The target is a response regulator receiver protein from Verrucomicrobiota.

Target sequence: MSAVLAQIYIIDDEASVCTAYARLIRSAKMHPQMFASVEDFLRSEFTDENACVISDIQMPGISGIELPALLLKAGHKLPVIFVTAHDTPEARELAQTAGGAAYFRKPVDSQALLDAIEWSLRGQRHS

Starting nanobody, numbered sequentially along the chain: QVQLQESGGGLVQAGGSLRLSCAASGNLSSFFLMGWYRQAPGKEREFVAAINSPGRSNYADSVKGRFTISRDNAKNTVYLQMNSLKPEDTAVYYCASIDNGYWGQGTQVTVSS

A model of the two together, with the target as the first chain:
């Protein structure tokens, strides 16, 4: 029986940001997958098991803040960690109301991001 | 500058209870994911529990069912209620703002048999 690596879905329209997060996630022995938009992610084959999403908030098209509700409507229970270059009290309130797992201002501290991912995955293992 | 200040530690008999508090001060711009870690003498620091601002909490297996984390967003304060304490819970307990990487100074919890 093979071990299944945690699946970490990265959504950001800036390719260099996706690449940086992917390198960090691989170094922590998890499997990253990168998407340029919420739409592209939602069209993909993704799992609810041992998985979480890291999403930029401000992107062309669907905002990352809408992602938890869209996932719920589609019958998915994936934790979503928000990241943003534009940190305001309003953005934090939106993230809280959307039910985000965590919220980061860019640039994101590597260890803090890894800790938030691990915390998010713990919630899945219980349910 | 953000400062995290723990309180509520002390000496307690096995089976007893303690409640830890962690108050954030300074310009804490993020308290989205806050929690507790602990470190026993000669051991590595380990995760205990964390709670995010929507109110979802997760726990280490060793404390599940005995410890409860909660938060008061208006006061930027996180609480750890520790029930059914065991000698193996003896450690320095550190509050952390996980999403910002800030740590408190720690508070000693000692559980005697």
């Amino acid at each position: 029986m093979s071990a299944v690596l945690a699946q970490i879905y990265i959504i950001d329209d800036e390719a260099s940001v996706c690449t940086a997060y992917a390198r960090l996630i691989r170094s922590a022995k998890m499997h990253p997958q990168m998407f340029a938009s919420v739409e592209d992610f939602l069209r993909s084959e993704f799992t609810d098991e041992n998985a979480c999403v890291i999403s930029d908030i401000q992107m062309p098209g669907i905002s990352g803040i809408e992602l938890p509700a869209l996932l719920l409507k589609a019958g998915h229970k994936l934790p979503v960690i928000f990241v943003t270059a534009h940190d305001t009290p309003e953005a934090r309130e939106l993230a809280q109301t959307a039910g985000g797992a965590a919220y980061f201002r860019k640039p994101v501290d590597s260890q803090a991001l890894l800790d938030a991912i691990e915390w998010s995955l713990r919630g899945q293992r219980h349910s | 500058q953000v400062q995290l200040q723990e309180s509520g530690g002390g000496l307690v008999q096995a089976g007893g209870s303690l409640r830890l508090s962690c108050a954030a001060s300074g310009n804490l711009s993020s308290f989205f994911l806050m929690g507790w870690y602990r470190q026993a003498p000669g051991k590595e620091r380990e995760f205990v529990a964390a709670i995010n601002s929507p109110g979802r909490s997760n726990y280490a297996d060793s404390v599940k069912g005995r410890f409860t984390i909660s938060r008061d967003n208006a006061k930027n304060t996180v609480y750890l209620q520790m029930n059914s304490l065991k000698p193996e819970d003896t450690a320095v307990y550190y509050c952390a703002s996980i999403d910002n990487g800030y740590w408190g100074q720690g508070t000693q919890v000692t559980v005697s048999s």

All structures and outcomes here are computed predictions, and none has been tested experimentally.

## Variant 1: CDR1 and CDR2

Three swaps in the nanobody, S to R at position 30, N to R at 52 and R to S at 56, were predicted to be very harmful. The model could no longer place the binder reliably. Originally, S30 grazed the target's R92, N52 hydrogen-bonded to the backbone of target G100 and A101, and both N52 and R56 leaned on target W119. Any of the swaps could have been responsible.

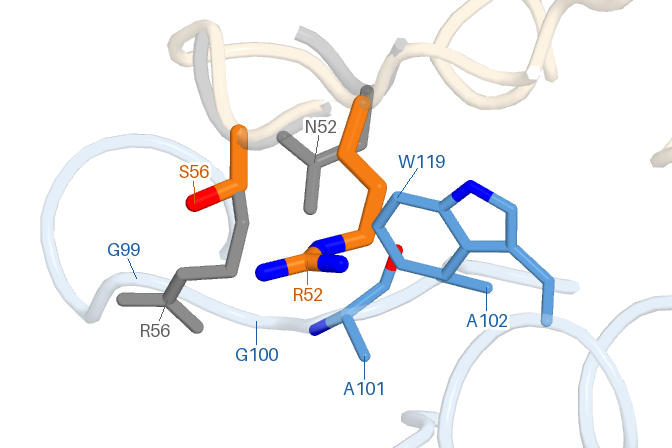
N to R at 52 and R to S at 56, overlaid on the earlier pose near G100, A101 and W119, with old side chains gray, new ones orange and target residues blue. Each close-up shows one of several predicted models, with close polar atoms joined by dashes; the text goes by what most predictions agree on, which may be fewer bonds.

## Variant 2: positions 52 and 98

Predicted affinity fell sharply with N to F at position 52 in CDR2 and I to L at 98 in CDR3. No dependable pose emerged. Phenylalanine cannot make asparagine's side-chain hydrogen bonds, although disturbing I98, which lay against target D115, may also have mattered.

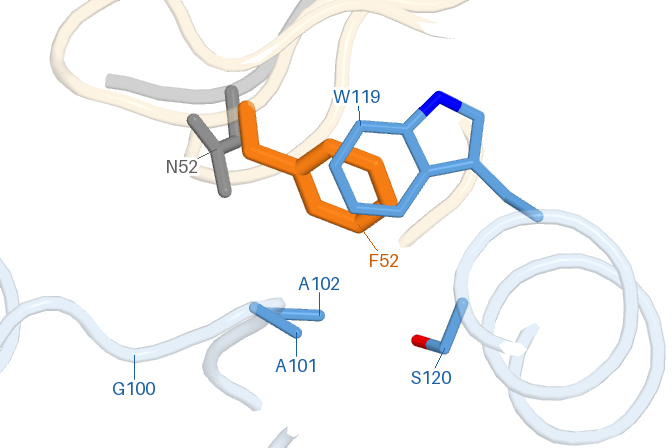
N to F at 52, overlaid on the earlier pose beside target G100, A101 and W119.

## Variant 3: positions 56 and 58

In CDR2, R to L at position 56 and N to A at 58 were predicted to boost binding. L56 kept the contact with target W119. A58 gave up a hydrogen bond to that residue's backbone but still touched it and target R122, while framework K64 gained a hydrogen bond and packing with target H126. Nonpolar side chains may suit the tryptophan's broad ring, though the swaps' contributions cannot be separated. This became the best design so far.

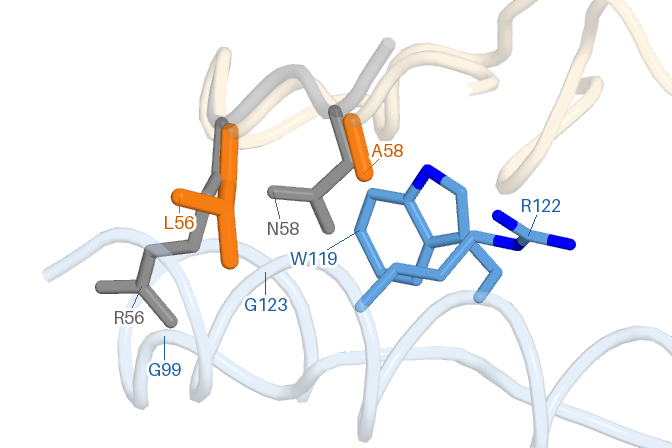
R to L at 56 and N to A at 58, with target W119, R122 and G123.

## Variant 4: position 52

On its own, N to S at position 52 was predicted to destabilize the complex severely. The binder's placement became uncertain. Serine is polar but shorter than asparagine, and probably could not reach the target backbone at G100 and A101 while also contacting W119.

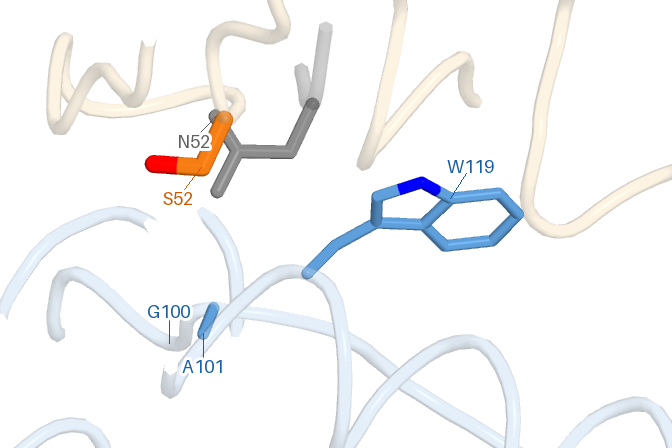
N to S at 52, with target G100, A101 and W119.

## Variant 5: position 52

N to L at position 52 was predicted to diminish binding greatly. Again there was no reliable pose. Leucine is about asparagine's size but lacks its amide. Together with the serine result, this suggests that the site needs both the right reach and hydrogen bonding.

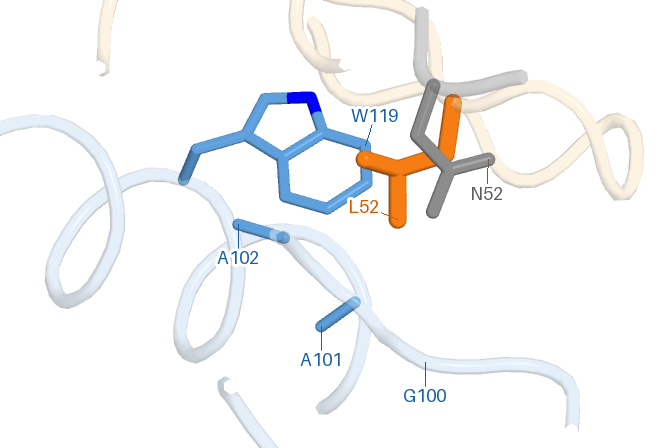
N to L at 52, overlaid on the earlier pose near target G100, A101 and W119.

## Variant 6: position 30

Predicted affinity rose with S to I at position 30 in CDR1. In the best design so far, serine had made side-chain and backbone hydrogen bonds with target R92. Isoleucine kept the backbone bond and nestled against target R92, E93 and Q96, whose carbon stems can plausibly support a hydrophobic neighbor. Binder S53 and N100 also gained hydrogen bonds, to Q96 and R92 respectively. The swap was kept.

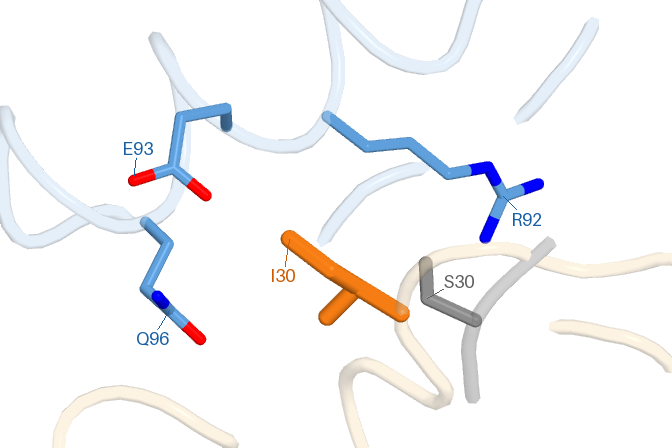
S to I at 30, with target R92, E93 and Q96.

## Variant 7: positions 32, 53 and 56

F to Y at position 32 in CDR1, with S to Q at 53 and L to F at 56 in CDR2, was predicted to be harmful. Y32 retained phenylalanine's packing on target A95, Q96 and G100 through Y103, and added hydrogen bonds to the target backbone. Q53 and F56 kept their predecessors' partners, Q96 and W119. However, binder S29 lost touch with target P89, and I30 with Q96. The new bonds may not have offset that loosening of CDR1, and the swaps were dropped.

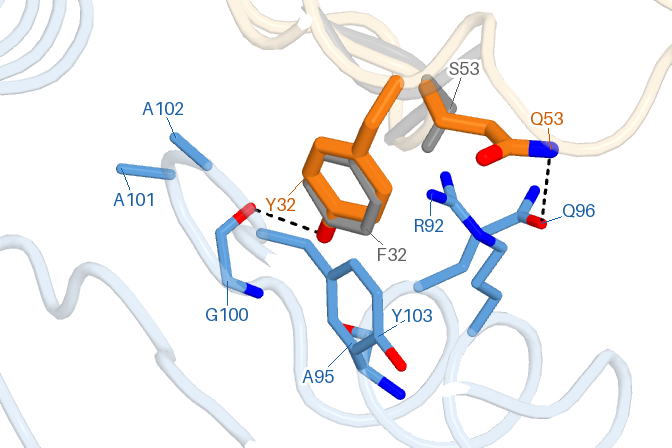
F to Y at 32 and S to Q at 53, with target A95, Q96, G100 and Y103.

## Variant 8: all three CDRs

I to N at position 30, P to Y at 54 and D to V at 99 were predicted to destabilize the complex badly. The model found no convincing pose. The swaps replaced the isoleucine beside target R92, put a large ring near target Q96 and G99, and removed a charge next to target Y103 and F104, leaving no single culprit.

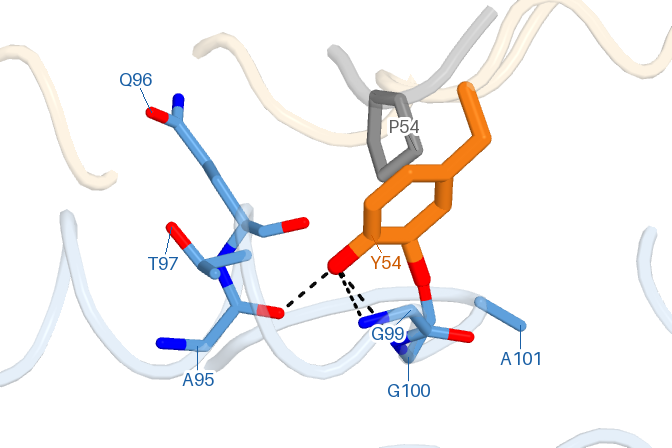
P to Y at 54, with target Q96, G99 and G100.

## Variant 9: position 54

The CDR2 swap P to N at position 54 was predicted to be helpful. Proline had rested on target Q96 and G99, whereas asparagine only brushed them and G100. Binder L28 and F32 gained contact with target R92, while F32 drew away from G100 and A101. These contacts do not clearly explain the gain, though removing proline may have let the loop relax. N54 was carried forward.

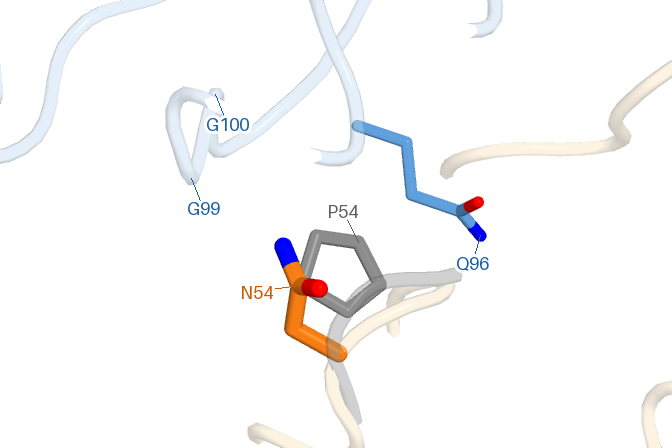
P to N at 54, with target Q96, G99 and G100.

## Variant 10: positions 50 and 56

With A to F at position 50 and L to K at 56, both in CDR2, predicted affinity fell. F50 kept alanine's packing and backbone hydrogen bond with target W119 and also reached D115. K56 still lay against W119. The contacts reveal no obvious penalty, but a ring beside an acidic group or a charge replacing leucine could have been unfavorable. Neither swap was kept.

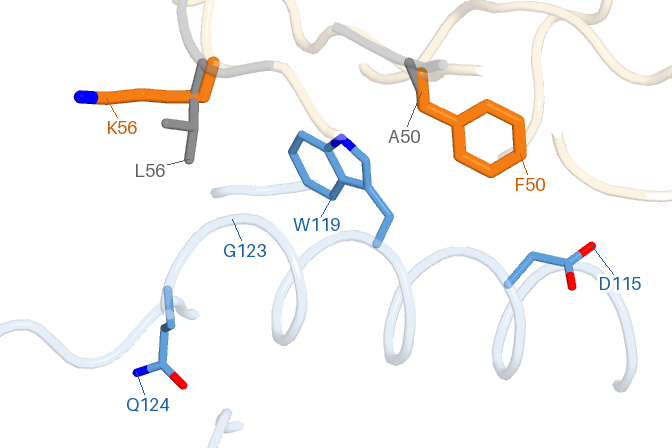
A to F at 50 and L to K at 56, with target D115 and W119.

## Variant 11: position 33

L to W at position 33 in CDR1 was predicted to be highly damaging. Leucine had fitted among target A102, A116 and W119, and with tryptophan the pose became unreliable. The much larger side chain probably overfilled this hydrophobic spot.

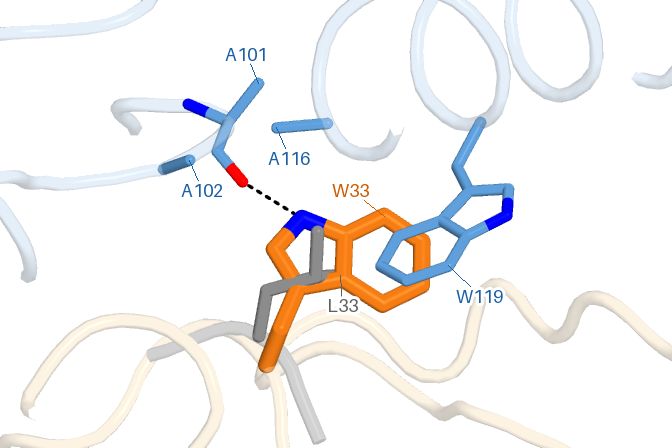
L to W at 33, with target A102, A116 and W119.

## Variant 12: positions 53, 56 and 58

Predicted affinity dropped steeply after three CDR2 swaps: S to F at position 53, L to A at 56 and A to L at 58. No trustworthy pose remained. Added bulk beside target Q96 or R122 could have caused crowding, while alanine at 56 offered less surface to cover W119.

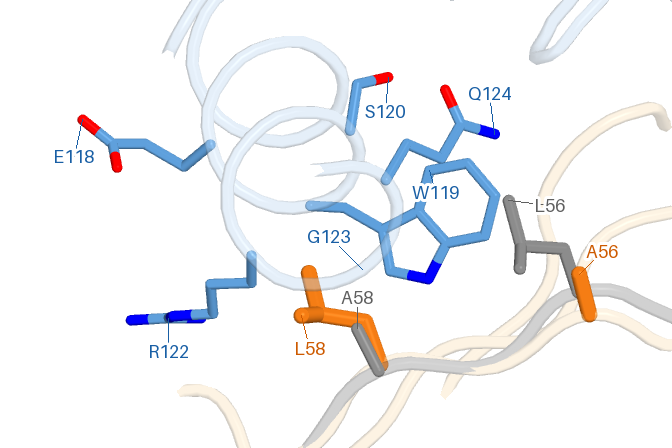
L to A at 56 and A to L at 58, overlaid on the earlier pose near target W119, R122 and G123.

## Variant 13: all three CDRs

L to V at position 28, S to V at 53 and N to D at 100 were predicted to stabilize the complex. Binder D100 turned a hydrogen bond with target R92 into a salt bridge, while the shorter V28 largely withdrew from that arginine. V53 stayed against target Q96, N54 gained a hydrogen bond to Q96's backbone, and F32 returned to target G100 and A101. The charge pairing is an appealing explanation, but it was not tested alone. All three swaps entered the best design so far.

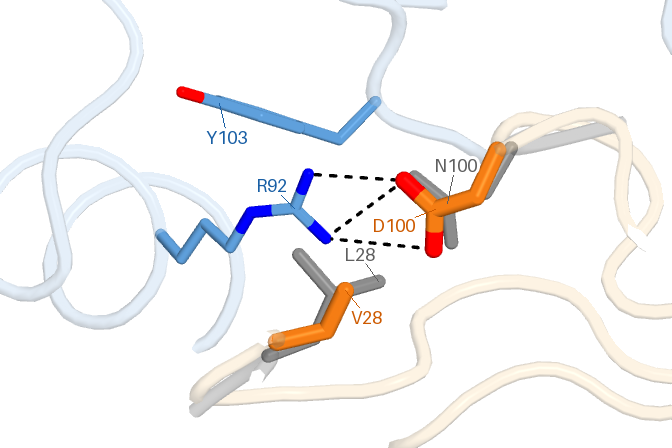
N to D at 100 and L to V at 28, with target R92 and Y103.

## Variant 14: positions 51 and 58

The CDR2 pair I to R at position 51 and A to S at 58 was predicted to be harmless, with no real gain. Residue 51 hardly met target W119 in either form. S58 exchanged packing on W119 for hydrogen bonds and stayed against R122, while binder N54 lost its bond to target Q96. Gains and losses may have canceled, and the best design so far stood.

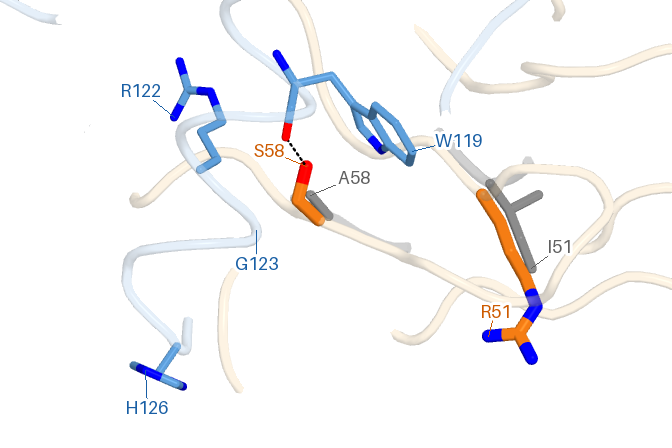
I to R at 51 and A to S at 58, with target W119 and R122.

## Variant 15: positions 56, 58 and 102

L to F at position 56, A to I at 58 and Y to L at 102 were predicted to weaken binding drastically. The binder had no well-defined placement. Its Y102, in CDR3, had only skimmed target R105, so crowding around target W119 and R122 seems the likelier cause, though it is unproven.

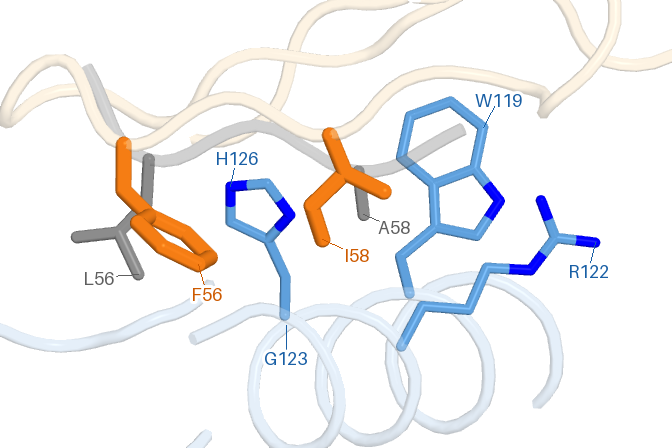
L to F at 56 and A to I at 58, with target W119, R122 and G123.

## Variant 16: positions 56, 58 and 98

A large fall in predicted affinity followed L to I at position 56, A to S at 58 and I to K at 98. Where isoleucine had made only glancing contact, K98 formed a salt bridge with target D115. But I56 had no stable partner and S58 touched only R122, so both had left target W119. Binder S29, I30 and L33 also lost contacts. The salt bridge apparently could not make up for the lost packing.

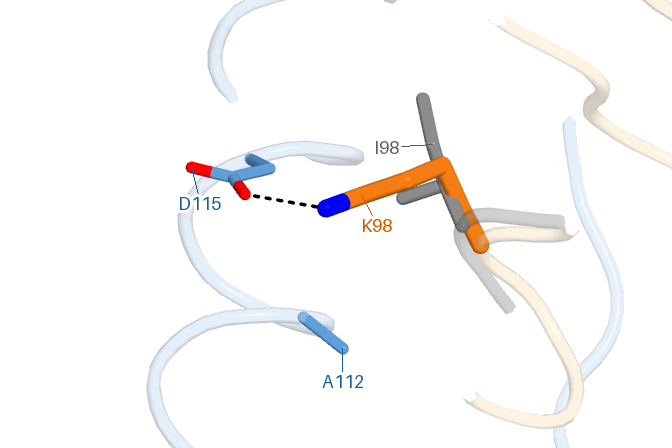
I to K at 98, with target A112 and D115.

## Variant 17: position 98

Alone, I to W at position 98 was predicted to diminish binding substantially. Tryptophan pressed against target A112 and D115, which isoleucine had only grazed. Neighboring binder D99 left target Y103 and F104 for a salt bridge with R92, and binder D100 ended up near the like-charged target D87. The bulky ring seems to have pushed CDR3 into a less favorable arrangement.

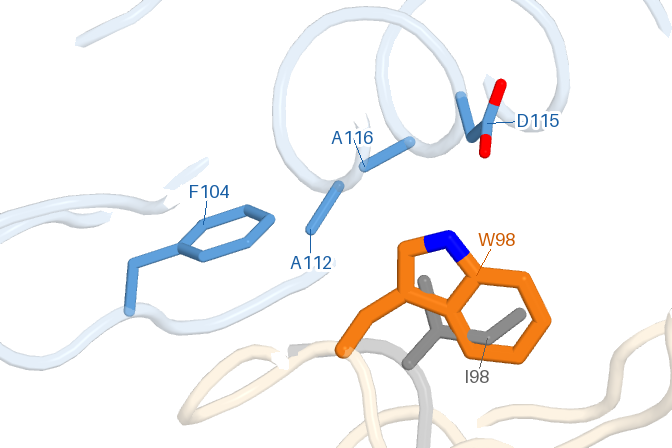
I to W at 98, with target F104, A112 and D115.

## What the predictions favor

The best design overall was variant 13, with a confidently modelled interface and far better predicted binding than the start. It carried V28, I30, V53, N54, L56, A58 and D100.

Final sequence: QVQLQESGGGLVQAGGSLRLSCAASGNVSIFFLMGWYRQAPGKEREFVAAINVNGLSAYADSVKGRFTISRDNAKNTVYLQMNSLKPEDTAVYYCASIDDGYWGQGTQVTVSS

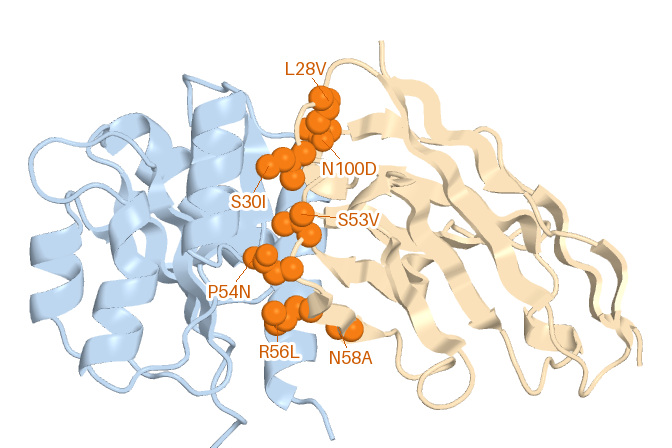
The final complex, with the target pale blue, the binder pale orange and side chains that differ from the start as orange spheres.

The predictions favor modest nonpolar side chains around target W119: leucine at binder positions 33 and 56, and alanine at 50 and 58, where serine also appeared tolerable. They most clearly favor asparagine at 52, bonded to the target backbone at A101, since every variant that replaced it lost its pose.

Along the target helix bearing R92 and Q96, they favor isoleucine at 30 and asparagine at 54, each supported by a lone swap. The best design also had F32 spanning target A95 to Y103, V53 against Q96, D99 against Y103 and F104, and an acidic residue at 100 paired with R92, though none of these was tested alone.

The predictions argue against tryptophan at 33 or 98 and, less certainly, against bulk at 50 or 58. Extra hydrogen bonds or salt bridges did not secure a predicted gain when the packing of CDR1, CDR3 or the residues around W119 came loose.